Designing a nanobody against a Listeria DUF5776 protein

A loop lysine stood out at this site on the DUF5776 domain-containing protein from Listeria monocytogenes, because the starting nanobody met it with both its framework and CDR3, the third binding loop. All structures and changes in binding described here were computed predictions, with nothing measured at the bench.

Target sequence: TLLAKLKAGKPHTPASKNTYYTENPGKIKTLVQCDLYNSVDFTASHKTGGTYPSGTIFTIAGMAKTKGGTPRLKTKSGYFLTANKKFVKKI

Starting nanobody: QVQLVESGGGLVQAGGSLRLSCAASGSISHIDSMGWYRQAPGKQRELVAAIDEDGTKGYADSVKGRFTLSRDNAKNTVYLQMNSLKPEDTAVYYCNVDSGGNYWGQGTQVTVSS

Predicted complex (target, then binder):
Amino acid sequence: TLLAKLKAGKPHTPASKNTYYTENPGKIKTLVQCDLYNSVDFTASHKTGGTYPSGTIFTIAGMAKTKGGTPRLKTKSGYFLTANKKFVKKI
Amino acid sequence: QVQLVESGGGLVQAGGSLRLSCAASGSISHIDSMGWYRQAPGKQRELVAAIDEDGTKGYADSVKGRFTLSRDNAKNTVYLQMNSLKPEDTAVYYCNVDSGGNYWGQGTQVTVSS
Repeated sequence: TLLAKLKAGKPHTPASKNTYYTENPGKIKTLVQCDLYNSVDFTASHKTGGTYPSGTIFTIAGMAKTKGGTPRLKTKSGYFLTANKKFVKKI
Repeated sequence: QVQLVESGGGLVQAGGSLRLSCAASGSISHIDSMGWYRQAPGKQRELVAAIDEDGTKGYADSVKGRFTLSRDNAKNTVYLQMNSLKPEDTAVYYCNVDSGGNYWGQGTQVTVSS
């Protein structure tokens, strides 16, 4: 299925640099409403860092990855944010 | 080797609803994200809604609360449910799949009359 194909290569497939920031972008501005999570795994139970409108600026302290290799941005506050370039933009 | 077929566009009165669908076929080994963009005459193509491989969704501010992106695992299809349509939603809507490169559908026209 399409969902299965969305997940199929994750354990052995590197995340695309076209899709995700893979190196610390320094600062980003959100392009859509974004949530902050206390884990690299973006489940509802981990959504504890608040919800922020588009145009919000975050300073990025570092990079992290899920078990499947999906990049995440670690904000200065220690919460995790999507690294997807459709959702955040380096400034 | 990816084919994307959009359907569900059309003419609708303001306040109405439409449901767009995008069926993907062909050889896809990995998808980073997929979603919908739109382009109105004289404007740049803009993101409407997208979902990445872990299920995280994002919506443009102009459609948040009115549009809902969903998937049907059995049909390899994603849907954009568009409620409370406004004339400013008039555009060609394009399905997009990102799998190391961008794949685009041919587009489906949505026209919202006042």

Numbering runs sequentially along each chain, without an antibody scheme. The target's lysine, Lys86, initially lay against binder Tyr37 and Leu47 and formed a salt bridge with binder Asp98. The site also included the target's polar Asn18 and Thr19, aromatic Tyr20 and Phe87, and charged Arg72. Each step mutated the best nanobody so far, the incumbent, and was compared with it.

1. Asp52Tyr, in CDR2, ranked far worse than the starting design. The aspartate had sat just within reach of target Tyr20, Arg72, Thr82 and Asn84, whereas the tyrosine variant had no reliable binding pose. A large ring may not have fitted among those neighbours, and losing a negative charge near the arginine may also have mattered.

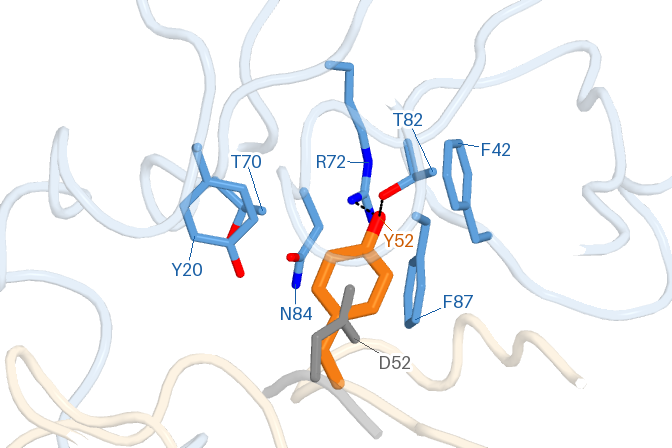
Asp52Tyr is shown with the old side chain in gray, the new one in orange, and target residues including Tyr20, Arg72 and Asn84 in blue. Dashes in these pictures mark polar contacts in a single prediction; the text follows the consensus of the predictions, so the two can differ.

2. Gly58Ala, also in CDR2, was predicted to weaken binding sharply. The glycine had only grazed target Val32 and Phe87, yet adding a methyl group left the nanobody without a dependable placement. Either space was very tight or the backbone needed a conformation that glycine adopts most easily.

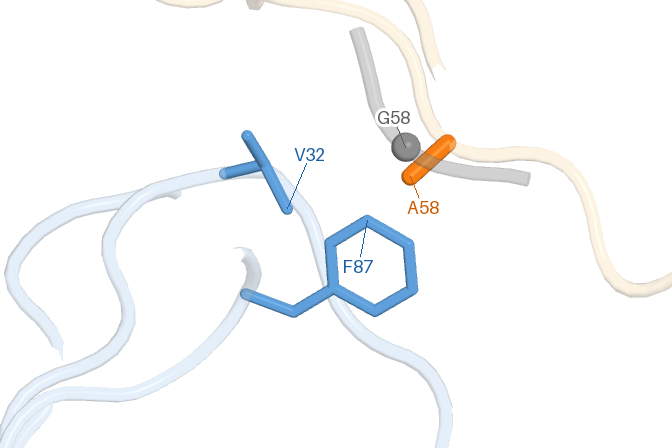
Gly58Ala is shown beside target Val32 and Phe87.

3. Asp98Ser, in CDR3, ranked far better and became the incumbent. The aspartate had made a salt bridge to target Lys86 and a hydrogen bond to target Thr19. Serine still rested against the threonine but now hydrogen-bonded to the lysine. Elsewhere, hydrogen bonds appeared from the binder's Asp32 backbone to target Tyr20 and from binder Ser33 to target Asn84. Binder Ala50 settled against the lysine, while binder Asn76 lost its packing against target Leu2. A small neutral side chain perhaps let the surrounding surfaces fit together well enough to outweigh the salt bridge.

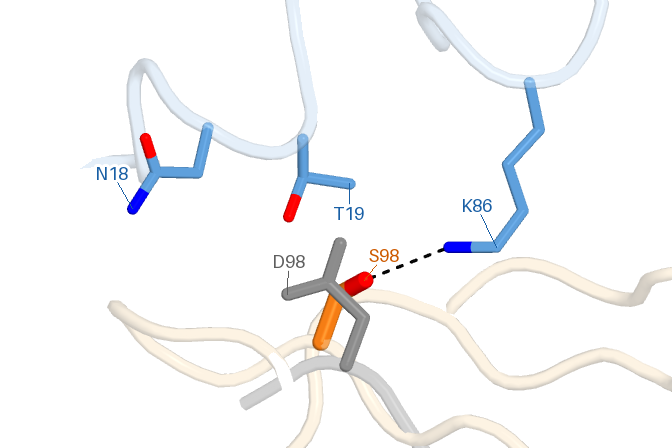
Asp98Ser is shown with target Asn18, Thr19 and Lys86.

4. Ile51Val, Asp52Trp and Asp54Glu, made together in CDR2, ranked far worse. Binder Ile51 had brushed target Phe87, and binder Asp54 had formed a salt bridge with target Arg72. The variant gave no trustworthy complex. Bulk at position 52 was a plausible cause, given step 1, but the effects of these mutations could not be separated.

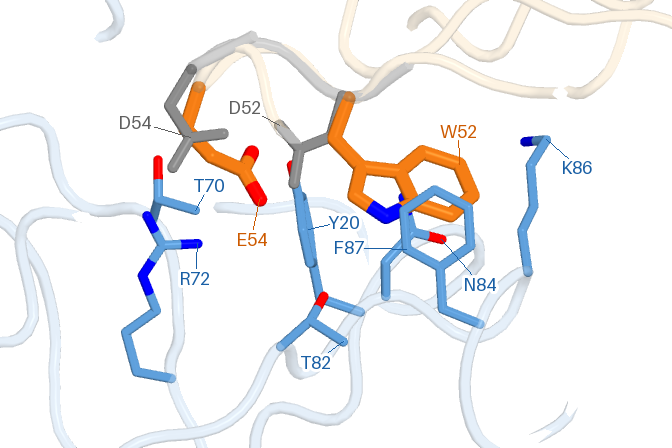
Asp52Trp and Asp54Glu are overlaid on the earlier pose, near target Tyr20, Arg72 and Asn84.

5. Ile51Leu and Glu53Met in CDR2, with Gly100Tyr in CDR3, were predicted to strengthen binding, and all were carried forward. Leucine, like isoleucine, only skimmed target Phe87. Methionine gave up the glutamate's salt bridge to target Lys10 and hydrogen bond to target Thr70, and found no steady partner. Tyrosine traded the glycine's backbone hydrogen bond to target Asn18 for light contact with target Thr13, Pro14 and Ser16. The benefit may have been indirect, since binder Asp52 now packed against target Tyr20 and hydrogen-bonded to it and to target Asn84. No single mutation could be credited.

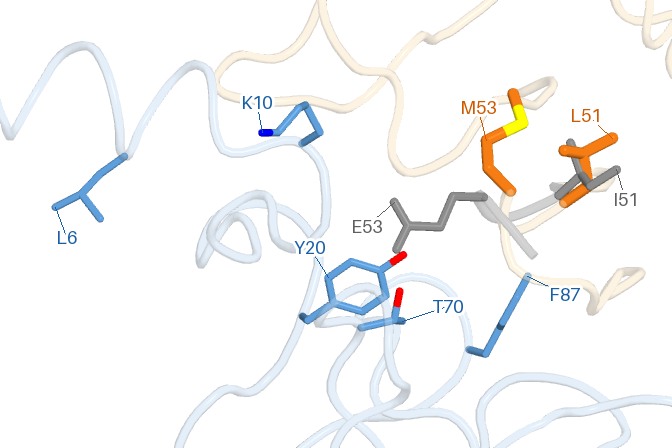
Glu53Met and Ile51Leu are shown with target residues including Lys10, Thr70 and Phe87.

6. Asn96Trp, in CDR3, ranked far below the new incumbent. The asparagine had hydrogen-bonded to target Lys86, and with tryptophan the pose became uncertain. An indole has no oxygen to accept a bond from lysine, and it was probably too large as well.

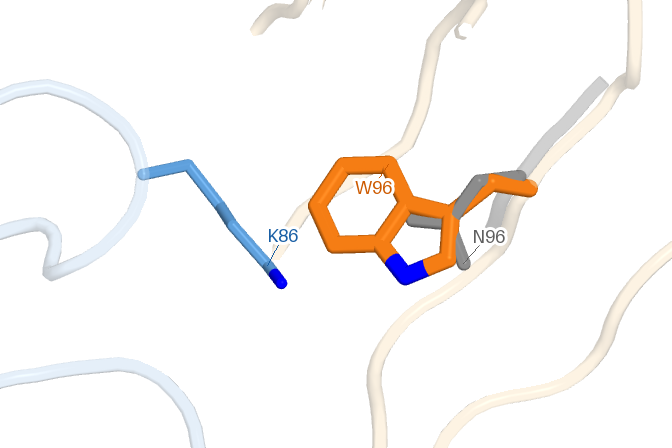
Asn96Trp is shown next to target Lys86.

7. Ser98Arg brought a large drop in predicted binding. In the incumbent, this CDR3 serine hydrogen-bonded to target Thr19, but the arginine variant could not be placed with confidence. A long, positive side chain would plausibly crowd the site and repel target Lys86. Of aspartate, serine and arginine, the small neutral residue fared best.

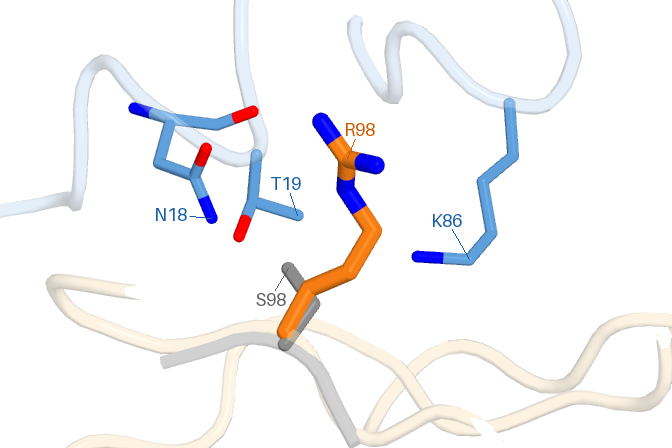
Ser98Arg is overlaid on the earlier pose, with target Asn18, Thr19 and Lys86.

8. Tyr100Arg, in CDR3, ranked about the same, so tyrosine stayed. In place of the ring's glancing contacts with target Thr13, Pro14 and Ser16, arginine made a backbone hydrogen bond to target Asn18, while binder Asn102 lost its own bond to that residue. The exchange may have been roughly even, with neither side chain contributing much.

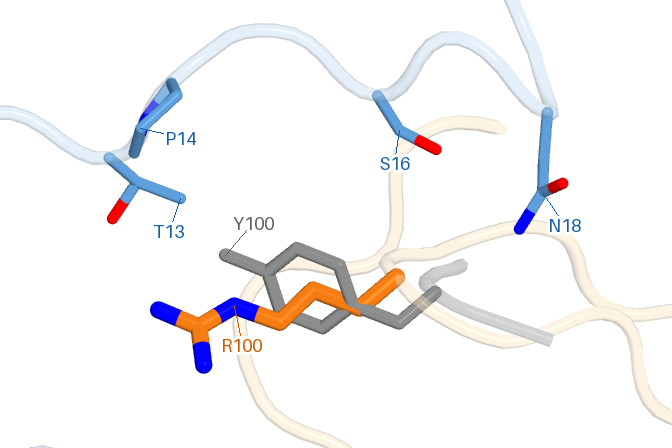
Tyr100Arg is shown with target Thr13, Pro14, Ser16 and Asn18.

9. Ser33Leu in CDR1, combined with Thr56Tyr and Tyr59Ile in CDR2, ranked far worse. Leucine lay against target Lys86 and Phe87 but lacked the serine's hydrogen bond to target Asn84. Binder Tyr56 kept the threonine's contact with target Phe42, added target Tyr37, Thr82 and Phe87, and hydrogen-bonded to the backbone of target Asp35. Position 59 remained marginal. Despite further gains elsewhere, binder Asp52 lost its bond to target Asn84 and its packing against target Tyr20, and binder Ala50 came off target Lys86. The new contacts apparently could not replace that network, although no one mutation could be blamed.

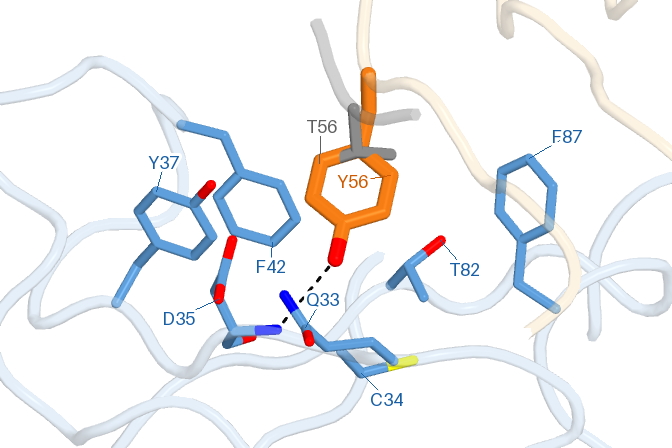
Thr56Tyr is shown among target residues including Asp35, Tyr37, Phe42 and Phe87.

10. Gly58Tyr was predicted to weaken binding greatly. The CDR2 glycine had lain lightly against target Val32 and Phe87, and no convincing pose emerged with tyrosine. Together with the alanine result, this suggested that the position had little tolerance for any side chain.

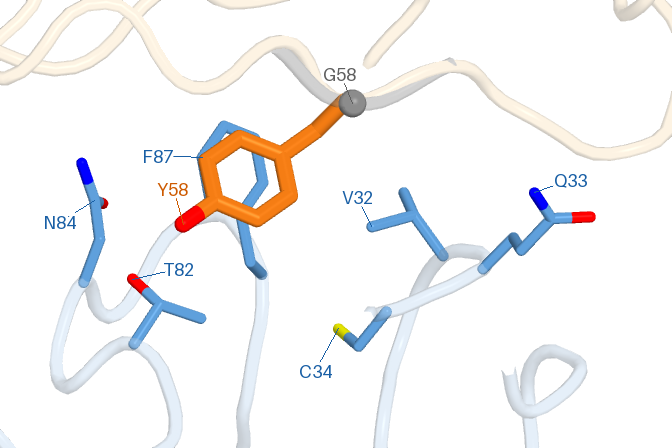
Gly58Tyr is overlaid on the earlier pose, near target Val32, Asn84 and Phe87.

11. Thr56Val, in CDR2, left the ranking essentially unchanged, and threonine was retained. Both residues packed against target Phe42. Valine has nearly the same branched shape, with a methyl in place of the hydroxyl, so shape seemed to matter more here than hydrogen bonding.

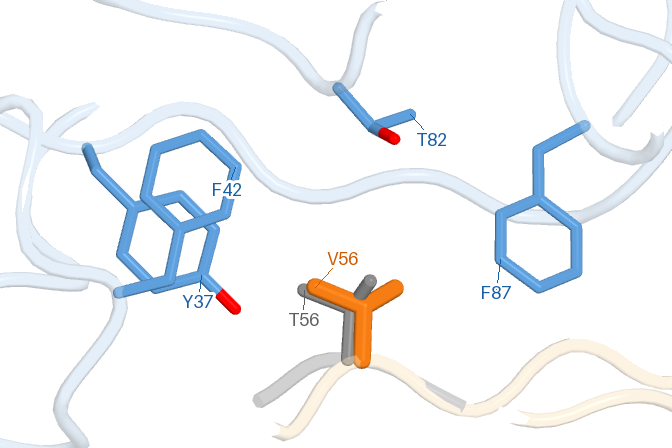
Thr56Val is shown with target Tyr37, Phe42, Thr82 and Phe87.

12. Asp32Phe, in CDR1, ranked far worse. The aspartate had nestled against target Thr19 and Tyr20, hydrogen-bonding to the former and, through its backbone, to the latter. The variant had no reliable pose, perhaps because phenylalanine added bulk while removing the side chain's hydrogen bond acceptors.

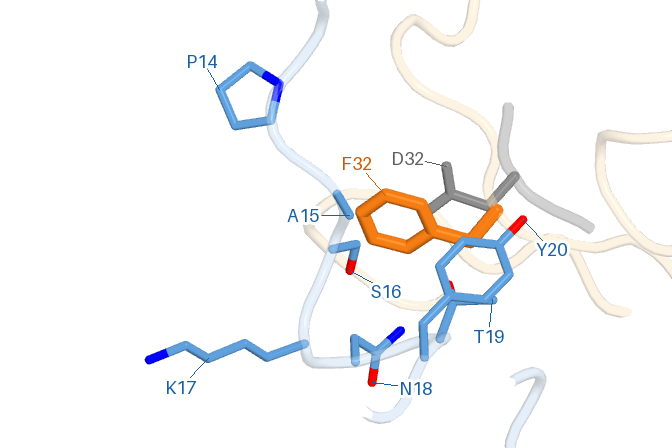
Asp32Phe is overlaid on the earlier pose, along the target stretch from Pro14 to Tyr20.

13. With Asp32Asn, predicted binding also fell steeply. Asparagine is about the size of aspartate, yet the arrangement around target Thr19 and Tyr20 gave way to an uncertain pose. Bulk alone therefore seemed an insufficient explanation at this position, which probably needed the carboxylate's charge or its paired accepting oxygens.

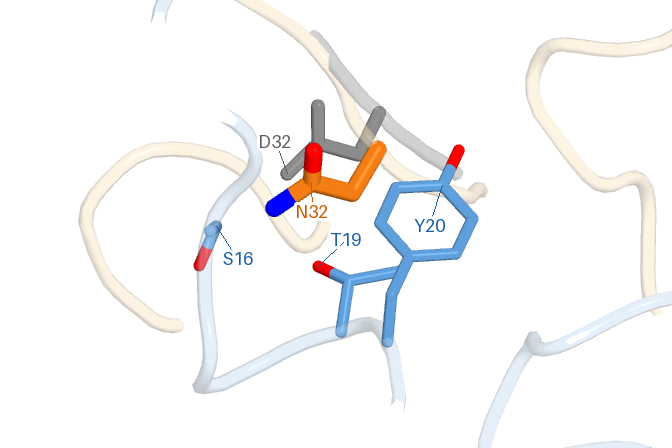
Asp32Asn is overlaid on the earlier pose, with target Ser16, Thr19 and Tyr20.

14. His30Thr and Asp32Met in CDR1, plus Ala50Val in CDR2, ranked far below the incumbent. Binder His30 had leaned on target Thr13, and binder Ala50 on target Lys86 and Phe87. No dependable complex was predicted for the variant. Losing binder Asp32 may have been enough, judging from steps 12 and 13, so little could be concluded about the other mutations.

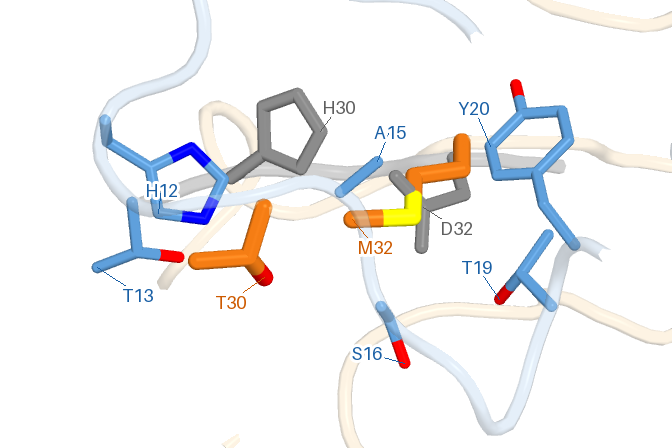
Asp32Met and His30Thr are shown with target residues including Thr13, Thr19 and Tyr20.

15. Leu51Phe, in CDR2, ranked worse. Where leucine had skimmed target Phe87, the ring packed against target Leu6, and other contacts appeared, including a hydrogen bond from binder Asp32 to target Ser16. However, binder Ser33 and Asp52 lost their bonds to target Asn84, and Asp52 also lost its bond to target Tyr20. As in step 9, extra packing seemed poor compensation for disturbing that network.

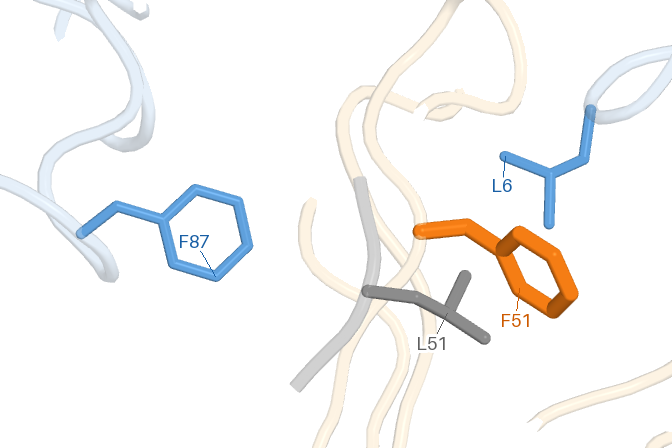
Leu51Phe is shown with target Leu6 and Phe87.

16. Ser99Gly, in CDR3, was predicted to strengthen binding and was kept. Glycine preserved the serine's backbone hydrogen bond to target Ser16 and added one to target Asn18. The backbone of binder Tyr100 also bonded to that asparagine, while binder Asn102 switched from hydrogen bonding with it to packing against it. Glycine's conformational freedom probably let the loop follow the target more closely.

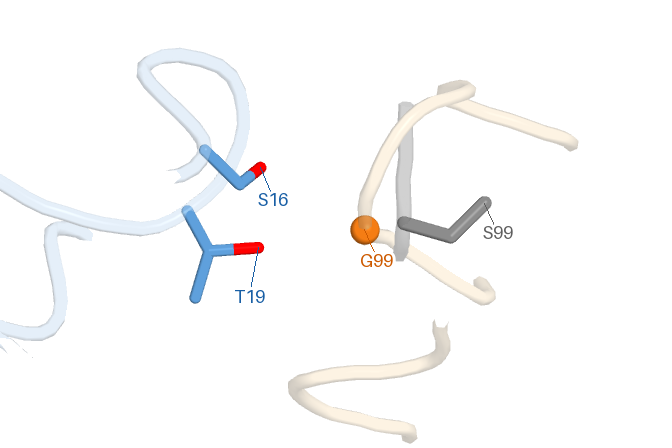
Ser99Gly is shown with target Ser16 and Thr19.

The best design overall came from step 16 and carried Ile51Leu, Glu53Met, Asp98Ser, Ser99Gly and Gly100Tyr. It ranked far better than the start, and its interface was predicted with confidence.

Final nanobody: QVQLVESGGGLVQAGGSLRLSCAASGSISHIDSMGWYRQAPGKQRELVAALDMDGTKGYADSVKGRFTLSRDNAKNTVYLQMNSLKPEDTAVYYCNVSGYGNYWGQGTQVTVSS

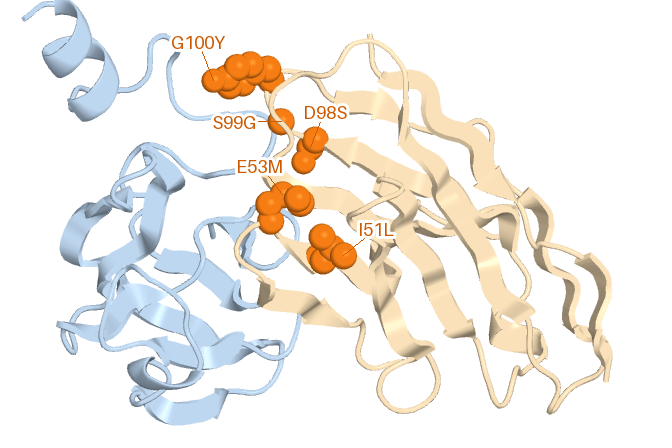
The whole final complex is shown with the target in pale blue, the binder in pale orange, and side chains that differ from the start as orange spheres.

Against this target, the predictions favored compact polar residues in a closely fitted hydrogen bond network. The binder did best with aspartate at 32, facing target Ser16, Thr19 and Tyr20, and with Ser33 and Asp52 bonded to target Asn84. Target Lys86 was well served by neutral partners, with hydrogen bonds from binder Asn96 and Ser98 and packing from binder Tyr37 and Ala50. Glycine was preferred at binder positions 58 and 99, the latter where the CDR3 backbone met target Asn18. Binder Asp54 kept its salt bridge to target Arg72, though it was never tested alone.

The predictions allowed threonine or valine at binder position 56 and tyrosine or arginine at 100. They disfavored large side chains at 52, 96 and 98, phenylalanine at 51, and even modest changes at 32 or 58. Added packing was also disfavored when it came at the cost of the bonds to target Asn84.